# Side-chain replacements in a nanobody against a DUF2314 domain

The starting design was a 125-residue nanobody modelled against a DUF2314 domain-containing protein from Pseudomonadota. All structures and effects on binding are computed, not measured, and may be mistaken.

Target sequence: MSLAELKTDGWELEDGEARHAEAPTTFEIPPAVERNSLQPGQIVKLMFRIALSDANGEESEHTERMWVIVGGRVGTFYVGTLDNDAGCTNEFKAGLKVVFAPRHVIQIWRES

Starting nanobody: QVQLVESGGGSVQAGGSLRLSCAASGKTFSIYAMGWFRQAPGKEREGVAALGRIGGRTYYADSVKGRFTVSLDNAKNTVYLQMNSLKPEDTALYYCAASTVAGGLDSLEELADYWGQGTQVTVSA

This is the structural model for those sequences.
């Protein structure tokens, strides 16, 4: 099982653990224990990098932070369902199922 | 639901060409990726080629790169596999598959929700 990669699949998820390691005081993520023990119905935020081509074939990268409703597992990964549409393209709409790992989770939704 | 129907298989001499078609019907708007797999007698099924709807990205197995081309006709909801420079080792039952789950295109087999019944390709020496 392989996750999507920007060059080969046109999109990928940002590694939140790596981003946190680069900027630990300004890019905070949930504790690993919480990210590794997600339950169905919880809602997480993921960072999507999306490569789009214009009419001239010029590629641009877009970053979108989108909410995903946690579903089940596939191997060592989660499968979740997008809870909102991307702003940069109509290819990412609410209802799309996506595969992600604990390292991709940048926020867990909490009612306050 | 989605139904997949393959066509275009047949017999051809080595060096020849064939074009396979996979027509999708039903809730095709939910499809993230479609692709082709093959299984020869006594061998495990293997991925051949895949196409994703995001950015029109494609994946090819190393054994077919440069010889096979996957493409999509959105108006007909049909994915094609153009097979050129065919070899006897390409002989197999070819299956179309589709996934509603977005992941890496090289993982389509693990993610696929729908499968066709297959079309036979036979390449003689």
């Amino acid at each position: 099982m392989s996750l999507a990669e920007l060059k080969t699949d046109g999109w990928e998820l940002e590694d939140g653990e790596a981003r946190h390691a680069e900027a630990p005081t300004t890019f905070e993520i949930p504790p690993a224990v919480e990210r590794n023990s997600l339950q169905p119905g919880q809602i997480v935020k993921l960072m999507f990098r999306i490569a789009l081509s214009d009419a001239n074939g010029e590629e641009s990268e877009h970053t979108e932070r989108m909410w995903v409703i946690v579903g089940g597992r596939v191997g060592t990964f989660y499968v979740g369902t997008l809870d909102n549409d991307a702003g940069c393209t109509n290819e990412f709409k609410a209802g799309l199922k996506v595969v992600f790992a604990p390292r991709h989770v940048i926020q867990i939704w909490r009612e306050s | 639901q989605v139904q997949l129907v393959e066509s275009g298989g047949g017999s051809v001499q080595a060096g020849g060409s064939l074009r396979l078609s996979c027509a999708a019907s039903g809730k095709t708007f939910s499809i993230y990726a479609m692709g082709w797999f093959r299984q020869a007698p006594g061998k495990e099924r293997e991925g051949v080629a895949a196409l994703g709807r995001i950015g029109g990205r494609t994946y090819y197995a190393d054994s077919v790169k440069g010889r096979f081309t996957v493409s999509l006709d959105n108006a007909k909801n049909t994915v094609y596999l153009q097979m050129n420079s065919l070899k006897p080792e390409d002989t197999a039952l070819y299956y179309c598959a589709a996934s509603t789950v977005a992941g890496g295109l090289d993982s389509l087999e693990e993610l696929a929700d729908y499968w066709g019944q297959g079309t036979q390709v036979t390449v003689s020496a």

Numbering is sequential along each chain, not by an antibody scheme. The nanobody's CDR3 lay against the target's N-terminus and its Leu96–Val99 strand, where binder Ala102 made backbone hydrogen bonds with target Lys97 and Val99. CDR2 reached target Lys7–Trp11, Glu59 and Phe92, and CDR1 also touched Trp11. Each design below replaced nanobody residues in the baseline, the best design up to that point, and was compared with it.

## 1. Ile54Arg

Ile54, in CDR2, packed against target Trp11 and Phe92. With arginine here, the design was a far poorer predicted binder. No reliable pose emerged; in this background, losing a hydrophobic contact with both rings may have been too costly.

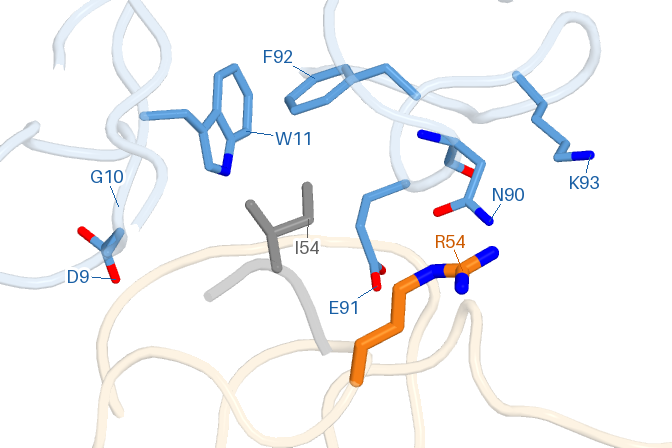
Ile54Arg laid onto the baseline pose near target Trp11, Glu91 and Phe92, with the old side chain gray, the new one orange and target residues blue. In every panel, a dashed line is a polar contact in that particular model; the text follows the consensus of the predictions, so the two can differ.

## 2. Gly55Leu/Asp106Gly

Gly55, in CDR2, had no consistent target contact, and Asp106, in CDR3, only grazed target Ser2. The pair was predicted to stabilize the complex and entered the baseline. Leu55 packed against target Gly10, Trp11, Ile50, Glu91 and Phe92, while Gly106 remained peripheral. Binder Ile54 left Trp11, and binder Arg57 moved its hydrogen bond from the backbone of target Lys7 to that of Ala51. Covering a largely hydrophobic patch plausibly helped, although neither replacement was tested alone.

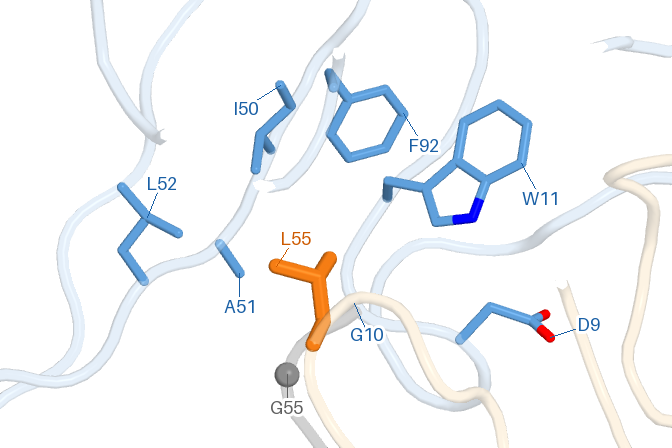
Gly55Leu with target Gly10, Trp11, Ile50 and Phe92.

## 3. Ile54Val

Ile54 now rested on target Glu91 and Phe92. Shortening it to valine left the design much less likely to bind, by the model. Val54 kept both contacts and added target Leu96, so the contacts did not explain the loss.

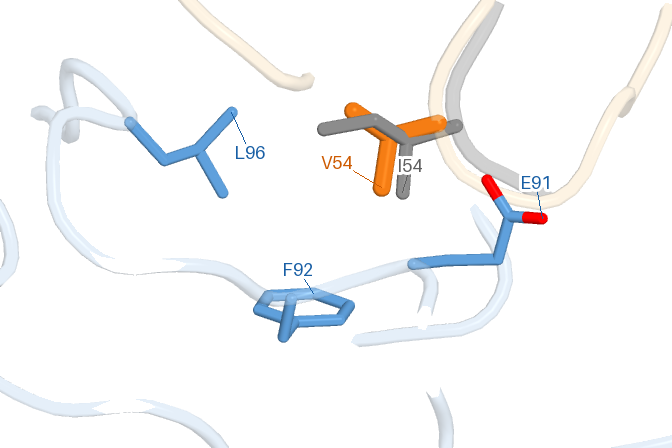
Ile54Val with target Glu91, Phe92 and Leu96.

## 4. Ile54Lys/Ser107Ala

Ile54 lay against target Glu91 and Phe92; Ser107, in CDR3, packed on target Met1 and hydrogen-bonded to Ser2. Together, the replacements were predicted to destabilize the complex greatly. The model found no dependable pose, and the effects of the added charge and the lost hydroxyl could not be separated.

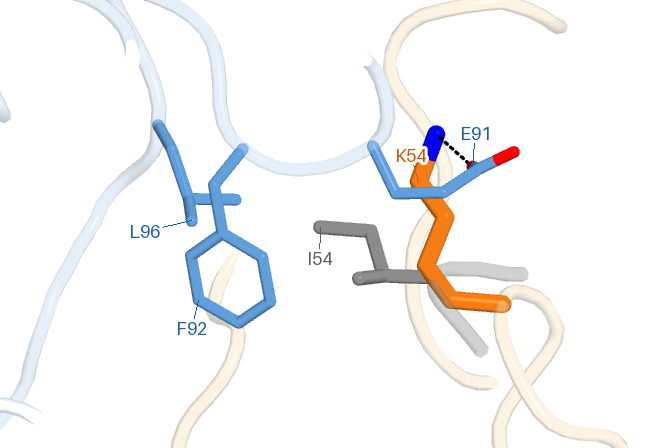
Ile54Lys with target Glu91, Phe92 and Leu96.

## 5. Tyr32Arg

Tyr32, in CDR1, hydrogen-bonded to target Trp11. The arginine variant was far less likely to bind, by the model, and could not be placed with confidence. A flexible, charged side chain may have been ill suited to the hydrophobic surface around target Trp11 and Leu96.

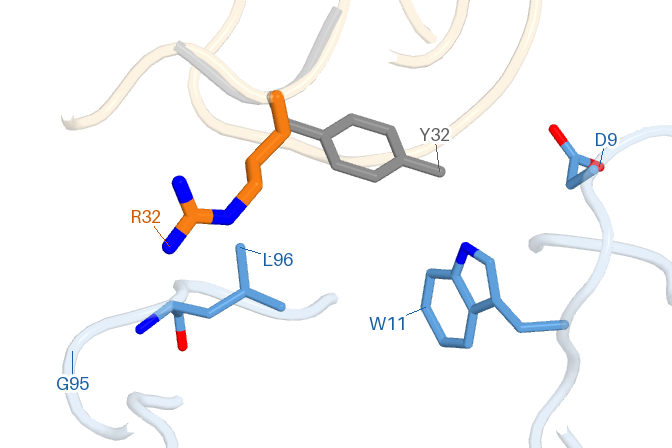
Tyr32Arg laid onto the baseline pose near target Asp9, Trp11 and Leu96.

## 6. Arg57Asn

Arg57, in CDR2, packed along target Asp9 and Gly10, hydrogen-bonded to the Ala51 backbone and formed a salt bridge with Glu59. Asparagine gave a much poorer predicted binder. Asn57 packed on target Thr8 and Asp9 and bonded to the Thr8 backbone, but lost Gly10, Ala51 and Glu59. It was probably too short to span this surface.

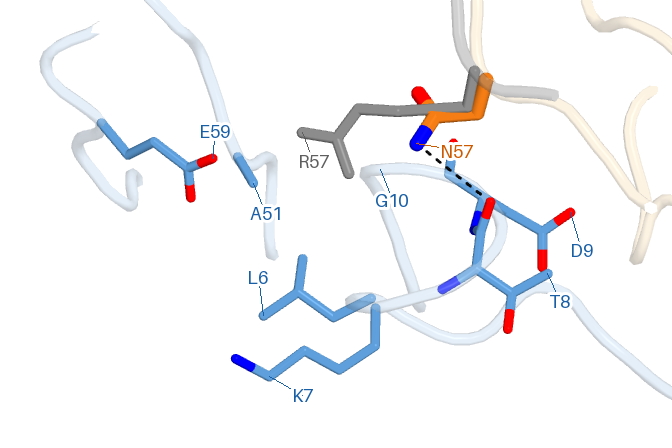
Arg57Asn with target Thr8, Asp9, Gly10, Ala51 and Glu59.

## 7. Tyr32Gly

Glycine removed the side chain through which Tyr32 bonded to target Trp11. Marked destabilization of the complex was predicted. Gly32 made no lasting contact, and binder Ile54, Val101 and Ala102 lost their packing on target Glu91, Lys97 and Leu96, respectively. Bulk at this position may therefore have supported the neighboring loops.

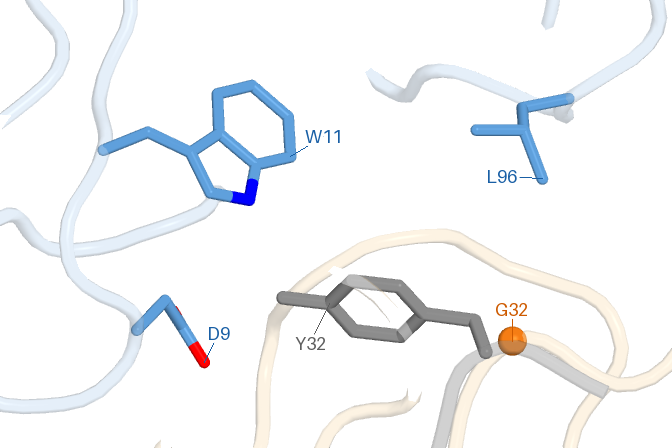
Tyr32Gly with target Asp9, Trp11 and Leu96.

## 8. Arg57Met

Methionine replaced the arginine that ran along target Asp9 and Gly10 to reach Ala51 and Glu59. The design was about as likely to bind as the baseline, by the model, and was not carried forward. Met57 packed on target Thr8, Asp9 and Gly10 without a salt bridge or hydrogen bond. Set beside the asparagine result, this suggested that a long side chain lying along the target mattered more than charge.

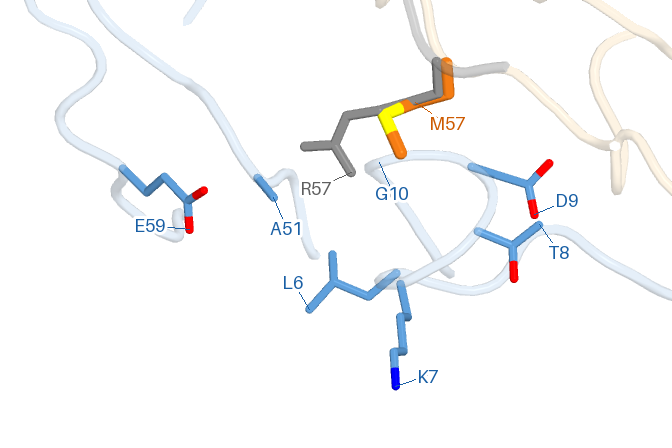
Arg57Met with target Thr8, Asp9, Gly10 and Glu59.

## 9. Val101Tyr

Val101, in CDR3, packed against target Lys97. Tyrosine made the design a poorer predicted binder. Tyr101 kept that contact and reached target Val79, but binder Tyr32 traded its Trp11 hydrogen bond for packing on Leu96, and binder Ala102 lost target Val98. The larger ring seemed to gain surface by disturbing its neighbors.

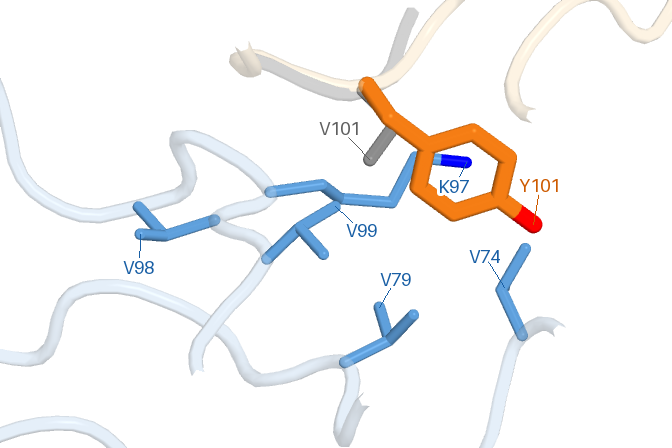
Val101Tyr with target Val79, Lys97, Val98 and Val99.

## 10. Glu110Lys

Glu110, in CDR3, only brushed target Met1. Reversing its charge was predicted to destabilize the complex severely. Lys110 was equally marginal, and binder Ser107 lost a hydrogen bond to target Ser2. These small changes hardly accounted for the result, though repulsion from the target's N-terminal amino group was one possibility.

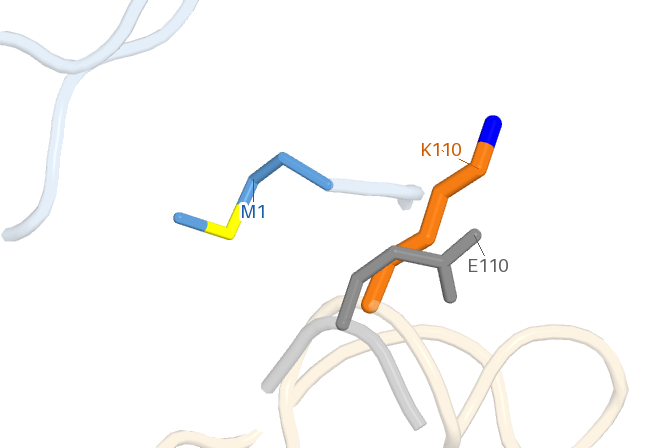
Glu110Lys with target Met1.

## 11. Gly103Lys

Gly103, in CDR3, lightly touched target Ser2, Leu3, Ala4, Asp9 and Trp11. By the model, the lysine variant was much less likely to bind. Lys103 packed on target Met1, while binder Leu111 lost its contact there and binder Ser107 lost its bond to the Ser2 backbone. This enclosed position probably had little room for a long side chain.

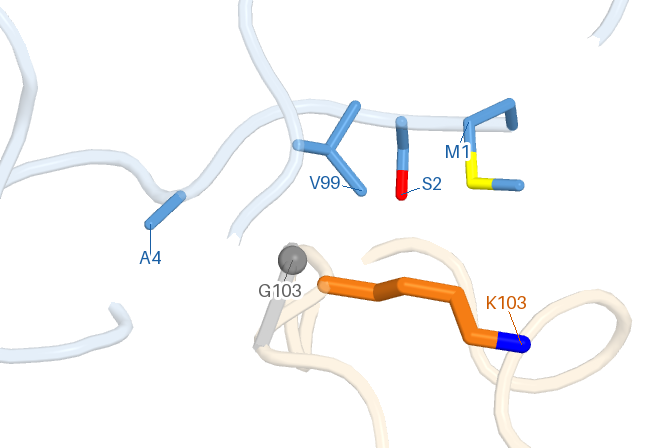
Gly103Lys with target Met1, Ser2, Ala4 and Val99.

## 12. Ser107Gly

Ser107 packed on target Met1 and hydrogen-bonded to Ser2. The glycine variant was a better predicted binder and became the baseline. Gly107 formed a backbone-to-backbone hydrogen bond with target Met1, binder Leu111 shifted from Met1 to Ser2, and binder Val101 gained target Val98. Glycine's flexibility may have let the loop fit the target's N-terminus more closely.

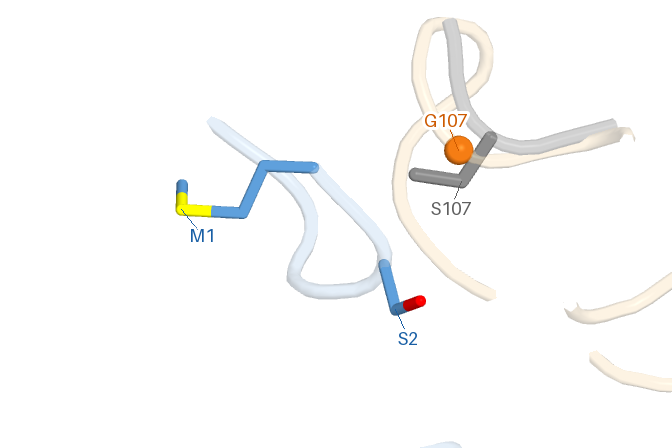
Ser107Gly with target Met1 and Ser2.

## 13. Ala102Phe

Ala102 sat among target Trp11, Leu96 and Val98, with its backbone bonded to Lys97 and Val99. Phenylalanine yielded a far poorer predicted binder, with no trustworthy pose. A site that suited a methyl group probably could not take a ring without breaking the backbone pairing.

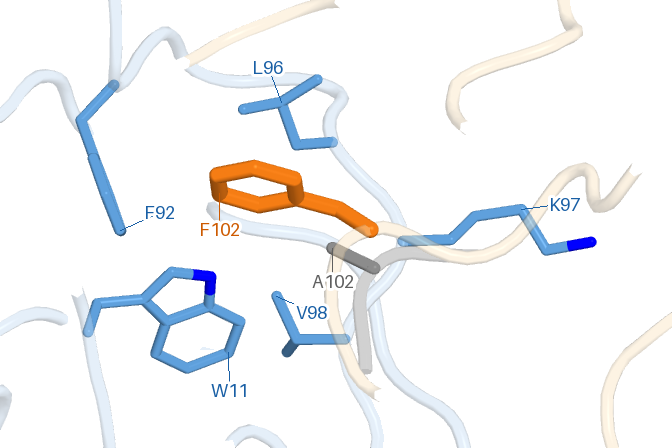
Ala102Phe with target Trp11, Leu96, Lys97 and Val98.

## 14. Gly104Ile

Gly104, in CDR3, shared a backbone hydrogen bond with target Ser2. Isoleucine was predicted to destabilize the complex strongly, and no confident placement was obtained. Its branched side chain may have crowded the target's N-terminus or prevented a backbone shape available to glycine.

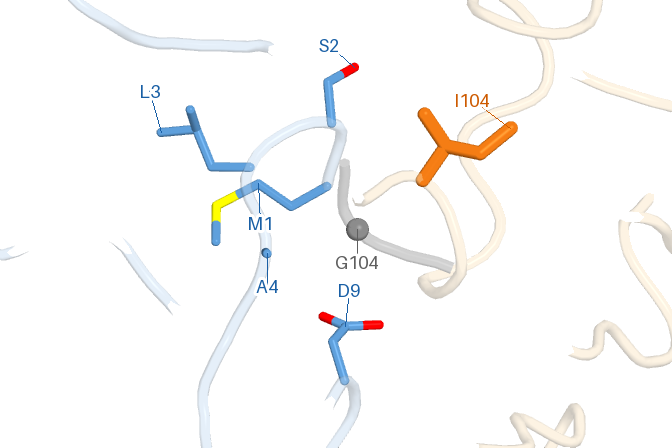
Gly104Ile laid onto the baseline pose near target Ser2, Leu3, Ala4 and Asp9.

## 15. Tyr32Leu

Tyr32 still hydrogen-bonded to target Trp11. With leucine, the design was neither a better nor a poorer predicted binder, and the baseline kept tyrosine. Leu32 packed on target Leu96, a contact that binder Ala102 gave up. Given the arginine and glycine results, this position appeared to need uncharged bulk more than the hydrogen bond.

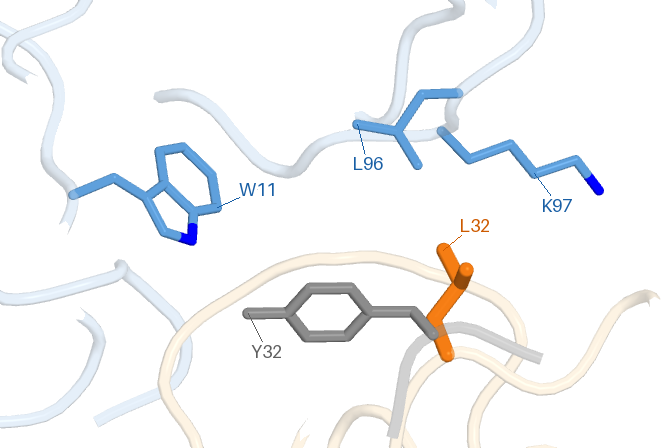
Tyr32Leu with target Trp11, Leu96 and Lys97.

## 16. Ile54Arg

In the current baseline, Ile54 packed against target Phe92 and Leu96. Arginine made the design more likely to bind, by the model, and was retained. Arg54 hydrogen-bonded to the backbone of target Glu91. The same replacement had been strongly unfavorable in design 1, before Gly55Leu, Asp106Gly and Ser107Gly. With binder Leu55 covering target Trp11 and Phe92, position 54 may have become free to make a polar contact. Leu55 was also present in the unfavorable valine and lysine designs, however, so arginine's particular reach or the altered CDR3 may have mattered too.

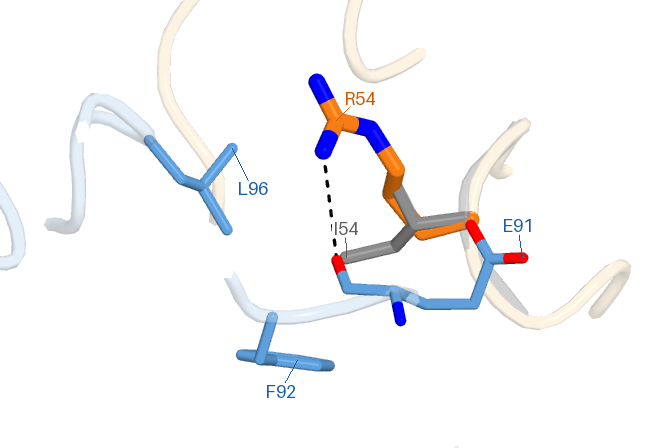
Ile54Arg with target Glu91, Phe92 and Leu96.

## The best design and what the target favors

Design 16, carrying Ile54Arg/Gly55Leu/Asp106Gly/Ser107Gly, was the best overall. It was a far better predicted binder than the starting nanobody, and its interface was modelled with confidence.

Final nanobody: QVQLVESGGGSVQAGGSLRLSCAASGKTFSIYAMGWFRQAPGKEREGVAALGRRLGRTYYADSVKGRFTVSLDNAKNTVYLQMNSLKPEDTALYYCAASTVAGGLGGLEELADYWGQGTQVTVSA

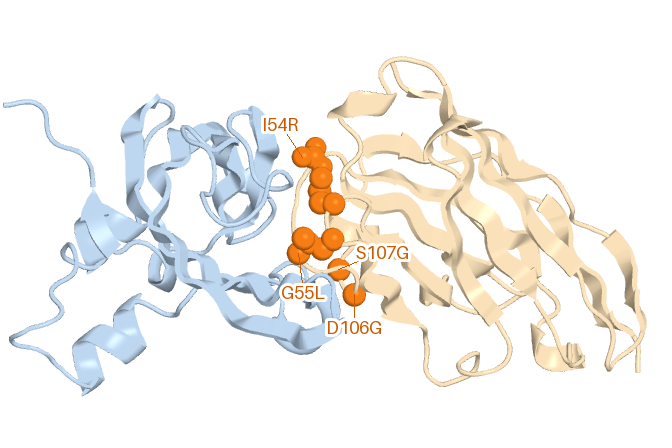
The whole final complex, with the target pale blue, the nanobody pale orange and side chains that differ from the start as orange spheres.

The predictions favor a CDR3 that meets this target largely through its backbone. Binder Ala102 pairs with the target's Lys97–Val99 strand, with a compact Val101 beside it, while Gly104, Gly106 and Gly107 bond to target Met1 and Ser2. Large side chains at binder positions 101–104 are disfavored, as is lysine in place of Glu110.

Around target Trp11, the predictions favor uncharged bulk: tyrosine or leucine at binder position 32, rather than glycine or arginine, and probably leucine at 55. Position 57 suits a long side chain, arginine or methionine, along target Asp9 and Gly10; the short asparagine is disfavored. Position 54 depends on its surroundings: valine fared poorly, and arginine reaching the target's Glu91 backbone was favored only with the other retained replacements in place.